# Designing a minibinder against GrpE

The target is protein GrpE from a Candidatus Saccharibacteria bacterium.

Target sequence: MKQQKSDKKPQSKQQQPDEAAQQLGELTADLQRIQAEFINYKTRVEGEKSQLSEFAKAQVIKDLLPVIDDLERALTHQPKELESDKWAQGVKKIHERLIQQLTKLGVTKIEALSQPFDHNLHEAVQVEGEGDTQVVSGVLQNGYMLGETVIRHAVVKVQNS

Starting binder sequence: MSEFERKMEILEQMSETYEILVELFARYEQHVAEHGETPESARIARRIFRNAAKLRRLNRELQ

Computed backbone of the complex, before any changes:
């Protein structure tokens, strides 16, 4: 850029100081607008990160549930003779720690066995009997909630009566 | 190191990372309740995302 720029409209020498002042004012206004746009963008990004924090909470809970299922299966099939074994106690300790973390995150287990079937909380994979009253007769996989949000439905058997 | 010992070590790291995440979520929620959304809450959220990514990596290794 030259001090004397593109050949636009002719300018008098006295108008050069007025044009410089006008250009400075225009640049100042542009800078203020850019700063406002940057602040608005930054605020939106930070808000999205905050809402993604709640999404991340649900996601880390969902990722943990299959691990919990596997540990519970291992503990359920453990012979009593192995309860004092250091490896078996290690599995039990880790399971307990992970359950504590779920609870601290606000997770609760969905009560299913012997409850009325509720399609909002339960997923029926087997239905037996005839009648209009549906009751959960078995739980094949535990379901969990985070507050009022269902993270995973309980997978259940239903008995009509 | 046996396959069992490897998996137990991965599970231990996951447990520790979940403990960190519990603390970060609690700090985030308390900060927002007291001060609203701020640059500090954004910094806590970034730590949450880093630790969540670590969990996904550990989960892949657990296979």
């Amino acid at each position: 850029m030259k001090q004397q720029k593109s050949d636009k409209k002719p300018q008098s020498k006295q108008q050069q100081p007025d044009e410089a002042a006008q250009q400075l004012g225009e640049l100042t206004a542009d800078l203020q607008r850019i700063q406002a746009e940057f602040i608005n963008y930054k605020t939106r990004v930070e808000g999205e990160k905050s809402q993604l924090s709640e999404f991340a909470k649900a996601q880390v809970i969902k990722d943990l549930l299959p691990v919990i299922d596997d540990l519970e299966r291992a503990l359920t099939h453990q012979p009593k003779e192995l309860e004092s074994d250091k490896w078996a106690q290690g599995v039990k300790k880790i399971h307990e720690r992970l359950i504590q973390q779920l609870t601290k995150l606000g997770v609760t287990k969905i009560e299913a066995l012997s409850q009325p079937f509720d399609h909002n909380l339960h997923e029926a994979v087997q239905v037996e009997g005839e009648g209009d009253t549906q009751v959960v007769s078995g739980v094949l996989q535990n379901g969990y909630m985070l507050g009022e949000t269902v993270i995973r439905h309980a997978v259940v058997k239903v008995q009509n009566s | 190191m046996s396959e069992f010992e490897r998996k137990m070590e991965i599970l231990e790291q996951m447990s520790e990372t979940y403990e960190i995440l519990v603390e970060l979520f609690a700090r985030y929620e308390q900060h927002v309740a007291e001060h609203g959304e701020t640059p500090e809450s954004a910094r806590i959220a970034r730590r949450i995302f880093r630790n969540a990514a670590k969990l996904r990596r550990l989960n892949r290794e657990l296979q």

Every structure and binding outcome here is a computed prediction, and none has been measured.

## 1. Y18I

For binding to the target, Y18I is predicted to be beneficial. In the binder's first helix, Y18 packs against target V60, L64 and Q101 and hydrogen-bonds to the V60 backbone. Isoleucine keeps L64 and Q101 but gives up V60. Elsewhere, binder E12 reaches target I94, binder L55 meets target L64, and binder R56 hydrogen-bonds to target Q59. A smaller aliphatic side chain may let the helices settle more closely. This variant becomes the incumbent, the design that the next change is built on and compared with.

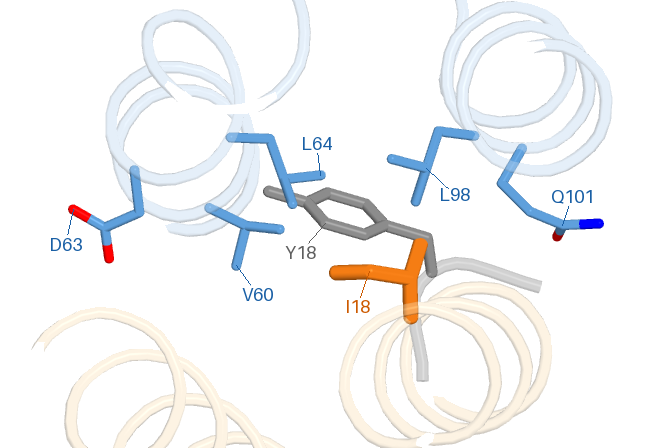
Y18I beside target V60, D63, L64, L98 and Q101, with the old side chain gray, the new one orange and target residues blue. These views use one predicted model apiece and draw its polar contacts as dashes; the text follows the consensus of the predictions, so the two can differ.

## 2. S15Q/I18R

Should S15Q/I18R be made, recognition of the target is predicted to deteriorate sharply. The incumbent's S15 hydrogen-bonds to target R97, while its I18 rests on target L64 and Q101. The variant yields no reliable complex to inspect. Burying arginine's charge beside a leucine is a plausible cost, but the longer glutamine could also contribute. Both changes are dropped.

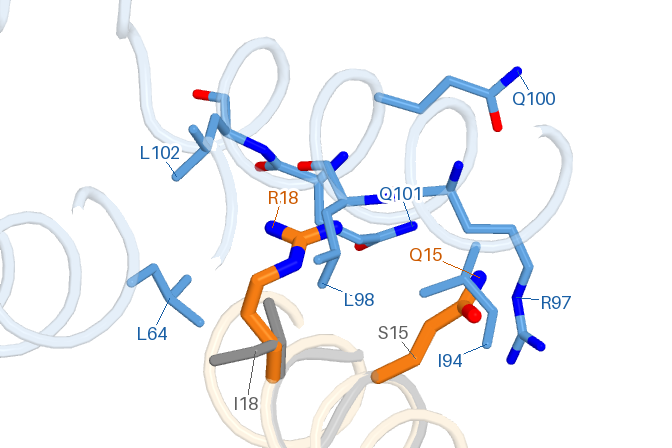
S15Q/I18R overlaid on the incumbent's pose, near target L64, I94, R97, L98, Q100, Q101 and L102.

## 3. V22L/F25Y

The V22L/F25Y variant probably binds the target far worse. Further along the first helix, binder V22 touches target Q101, K104 and L105, and binder F25 lies against target A56, K57, V60 and L105. The variant cannot be placed with confidence. Both side chains grow, so crowding around target L105 is possible, though neither change can be blamed individually. The incumbent stays.

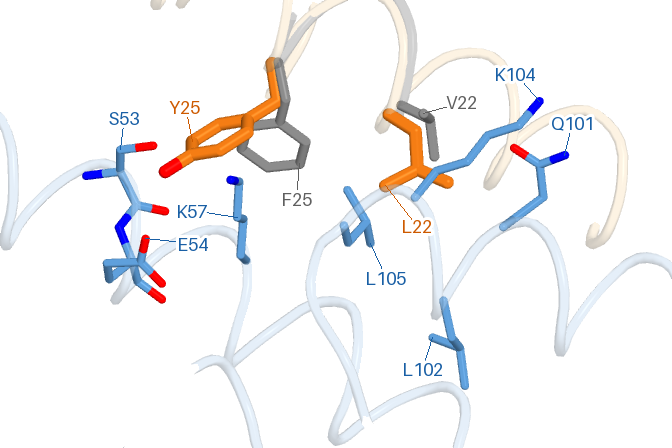
V22L/F25Y superimposed on the incumbent's pose, with target S53, E54, K57, Q101, L102, K104 and L105.

## 4. N59L

N59L in the binder is expected to lower affinity for the target. N59, in the second helix, only grazes target D63 and V67. Leucine packs on D63, and binder M14 gains contact with target V67, but the hydrogen bonds from binder E29 to target S53 and from binder R56 to target Q59 disappear. A nonpolar group is probably a poor neighbor for aspartate's charge. N59 is retained.

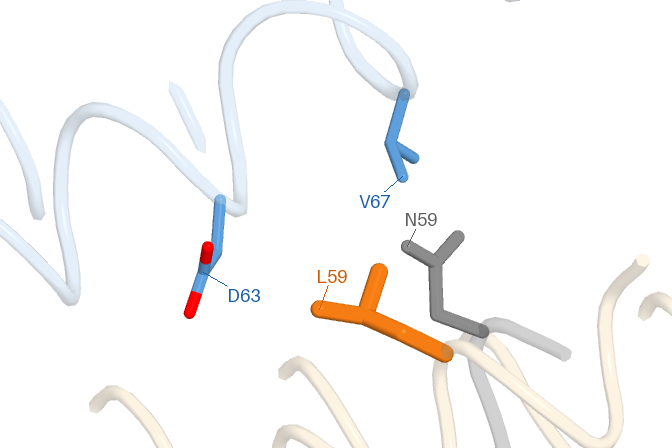
N59L next to target D63 and V67.

## 5. L11I/V22Y

L11I/V22Y likely disfavors complex formation strongly. In the incumbent, L11 packs against target I94 and V22 sits by target Q101, K104 and L105. No credible binding arrangement emerges for the variant. Tyrosine may be too large for the space valine fills, but this pair cannot separate that effect from the altered branching at position 11. Neither change is kept.

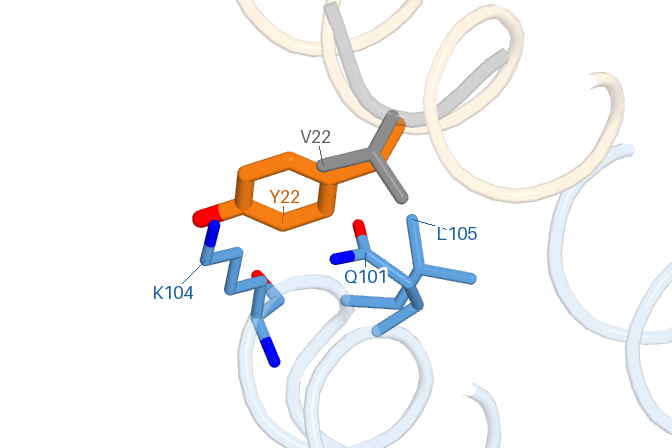
V22Y placed on the incumbent's pose, beside target Q101, K104 and L105.

## 6. E29D

E29D is predicted to benefit binding to the target. Binder E29, in the first helix, hydrogen-bonds to target S53 and forms a salt bridge with target K57. Aspartate preserves both, although it also sits near the like charge of target E54. The contacts alone do not explain the gain; perhaps the shorter side chain loses less freedom on binding. The variant becomes the incumbent.

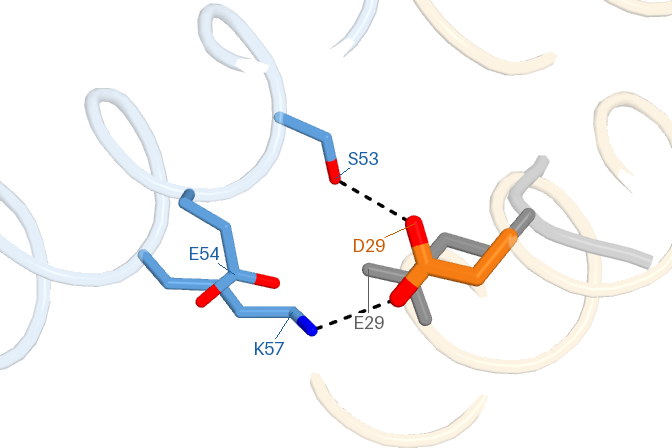
E29D with target S53, E54 and K57.

## 7. M14S/S15K

With M14S/S15K, recognition of the target is expected to deteriorate greatly. Binder M14 only brushes target L64 and V67, and binder S15 hydrogen-bonds to target R97. The variant's placement is too uncertain to show new contacts. Lysine could be repelled by R97, while serine removes nonpolar bulk beside a hydrophobic patch, and either might matter. The incumbent is unchanged.

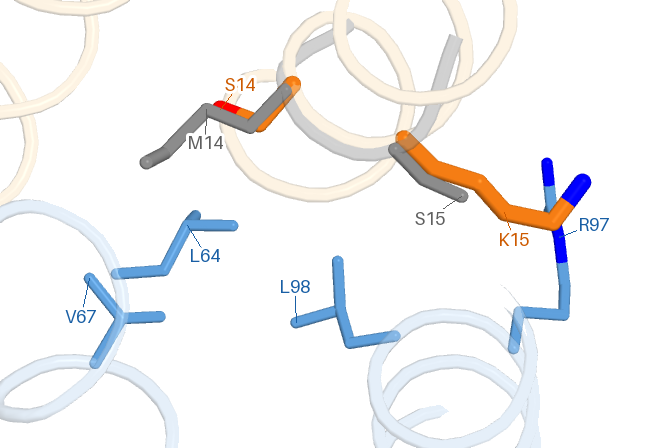
M14S/S15K mapped onto the incumbent's pose, near target L64, V67, R97 and L98.

## 8. L11I

The L11I variant binds the target worse, probably. Isoleucine keeps leucine's contact with target I94 and adds target V67. Binder F4, M14 and L55 also gain packing, but binder M8 leaves target G90 and binder N59 loses a hydrogen bond to the backbone of target D63. The added contacts evidently do not compensate, perhaps because branching near the backbone suits this helix less well. The milder loss here suggests that V22Y contributed to the large one in variant 5. L11 stays.

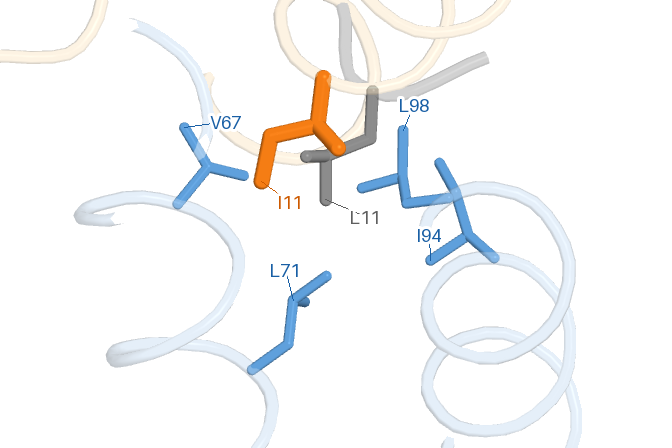
L11I among target V67, L71, I94 and L98.

## 9. F25N

F25N in the binder is expected to lower affinity for the target drastically. The phenylalanine ring spans target A56, K57, V60 and L105, and with asparagine there is no dependable model of the complex. A small polar amide presumably cannot cover this largely nonpolar surface. Because the change stands alone, it identifies position 25 as sensitive, and F25 is retained.

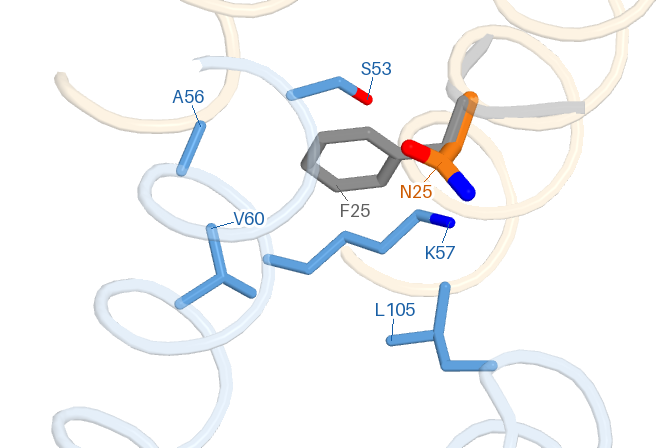
F25N overlaid on the incumbent's pose, with target S53, A56, K57, V60 and L105.

## 10. M8L/S15E

M8L/S15E likely leaves complex formation about unaffected. Binder M8 packs against target G90, V91 and I94; leucine keeps G90 and V91 and trades I94 for W87. At binder position 15, serine's hydrogen bond to target R97 gives way to glutamate packing on R97 and L98, with no salt bridge despite the opposite charges. Both positions may be tolerant, or the effects may cancel. The incumbent stays.

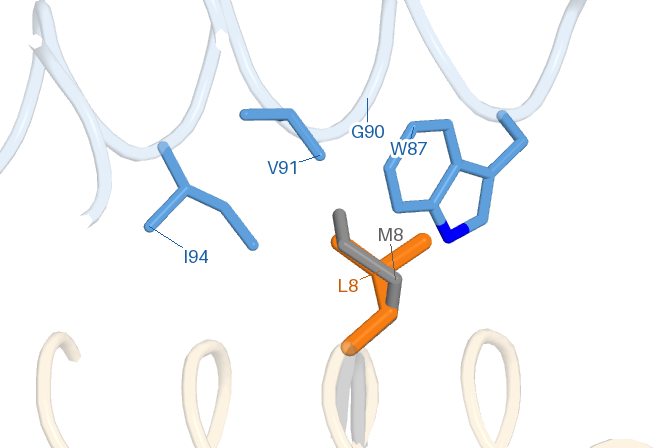
M8L beside target W87, G90, V91 and I94, with the old binder superimposed on the new pose.

## 11. I18K/F25G

For binding to the target, I18K/F25G is predicted to be very harmful. Binder I18 normally packs on target L64 and Q101, and binder F25 covers the patch around target V60 and L105. The variant finds no convincing position on the target. Lysine brings charge to a mostly nonpolar site, while glycine removes the ring and tends to destabilize helices. Given F25N, losing the ring might suffice, so the cost of lysine remains unknown. Both changes are discarded.

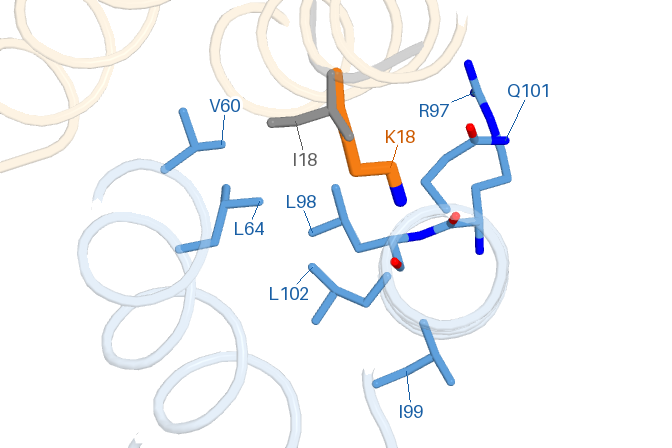
I18K laid onto the incumbent's pose, near target V60, L64, R97, L98, I99, Q101 and L102.

## 12. E37I

Should E37I be made, recognition of the target is expected to continue essentially unaltered. Position 37 lies in the loop between the binder's helices, where glutamate and isoleucine both pack against target K49. Elsewhere, binder R56 stops packing on target D63. That an acid and a hydrophobe serve about equally suggests this peripheral contact matters little. The incumbent keeps E37.

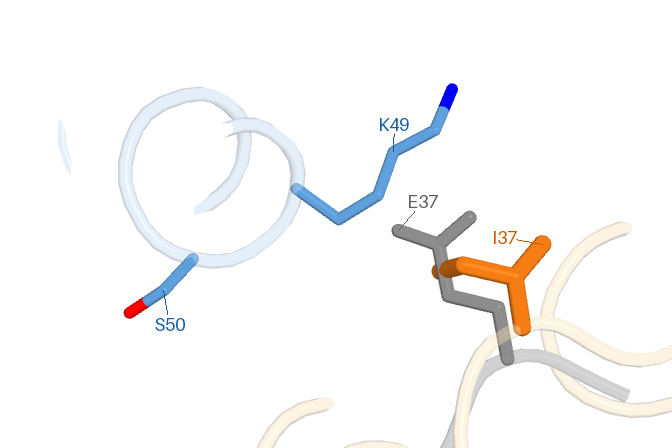
E37I near target K49 and S50.

## 13. L11M/M14F

The L11M/M14F variant probably binds the target worse. Methionine at binder position 11 retains target I94 and reaches L71. Phenylalanine at 14 turns a glancing contact into packing on target L64, V67 and L98. Binder M8 gains target W87, but binder L55 loses target L64. The ring might displace the second helix, although the contacts do not clearly explain the loss or assign it to either change. The pair is dropped.

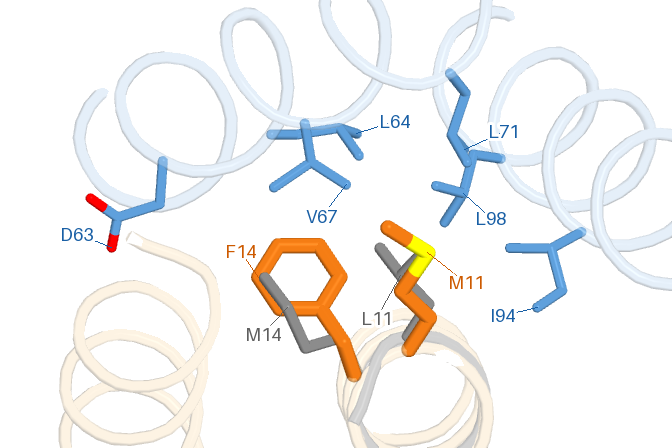
L11M/M14F with target D63, L64, V67, L71, I94 and L98, the old binder overlaid on the new pose.

## 14. F25I

F25I in the binder is expected to lower affinity for the target severely. Isoleucine still touches target A56 and K57 but no longer reaches V60 or L105. Nearby, binder Y28 shifts from target S53 to L52, and binder D29 loses its salt bridge with target K57. Hydrophobicity alone seems insufficient here: the ring's reach and flat shape probably matter too. F25 remains.

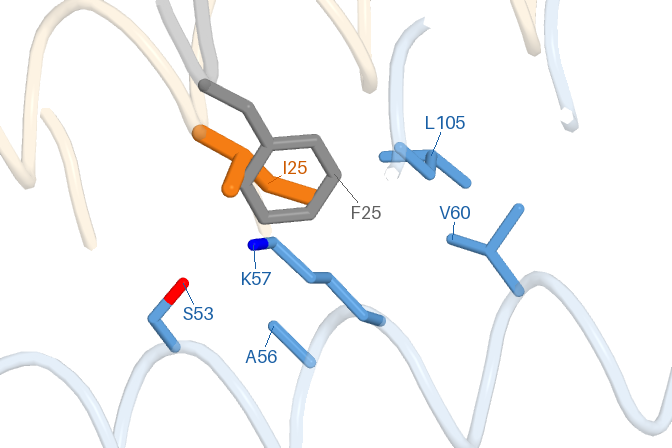
F25I against target S53, A56, K57, V60 and L105.

## 15. I18L/L62R

I18L/L62R likely favors complex formation. Leucine at binder position 18 keeps isoleucine's contacts with target L64 and Q101 and extends to L98 and L102. Near the end of the second helix, R62 preserves leucine's packing on target V67 and adds a salt bridge with target D70. Binder R56's packing on target D63 and binder N59's hydrogen bond to that residue's backbone are lost. Fuller nonpolar packing and the new charge pair are both plausible benefits, but neither is isolated. The variant becomes the incumbent.

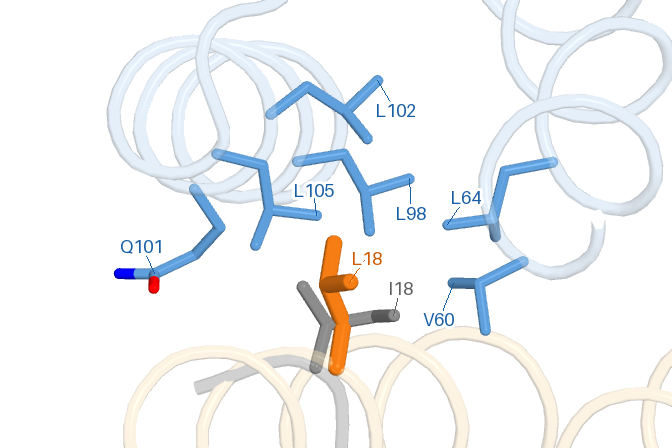
I18L among target V60, L64, L98, Q101, L102 and L105.

## 16. F4I

F4I is predicted to be inconsequential for binding to the target. Near the start of the binder's first helix, either side chain packs against target W87. This contact apparently does not require an aromatic partner. The incumbent keeps F4.

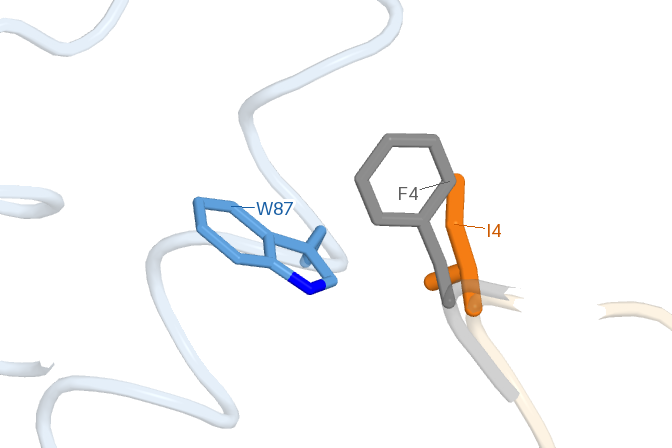
F4I beside target W87, with the old binder laid onto the new pose.

## The final design

The best design overall is variant 15, which differs from the start by Y18L/E29D/L62R. It is predicted to bind far better than the starting binder, and its interface is modelled with confidence.

Final binder sequence: MSEFERKMEILEQMSETLEILVELFARYDQHVAEHGETPESARIARRIFRNAAKLRRLNRERQ

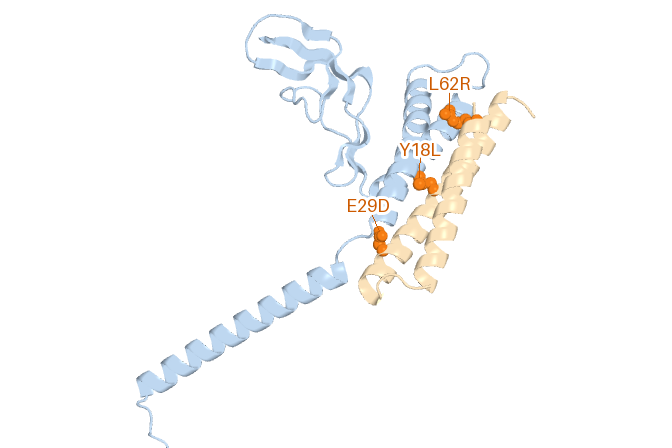
The whole final complex, with the target pale blue, the binder pale orange and side chains that differ from the start as orange spheres.

## What this target wants from a binder

The predictions favor a first helix that lays well-fitted nonpolar side chains along the target's helices. The clearest preference is phenylalanine at binder position 25, covering target A56, K57, V60 and L105. Position 18 favors an aliphatic residue, with leucine reaching target L64, L98, Q101 and L102 in the best design. Binder V22 against target L105 and binder L11 against target I94 are best retained.

Around this core, the favored design pairs charges: binder D29 with target K57, E19 with target R97, R56 with target D63, and R62 with target D70. Of these, only aspartate at 29 is shown to help on its own. Binder positions 4 and 37 accept the substitutions tried, as do 8 and 15 when changed together to leucine and glutamate.

The predictions argue against smaller side chains at binder position 25, isoleucine at 11 and leucine at 59. Positive charge at 15 or 18, extra bulk at 22, tyrosine at 25 and replacements for M14 are also suspect, though they appear only in paired changes. Added hydrophobic contacts are no guarantee of better predicted binding, since several variants gain them and still fall behind.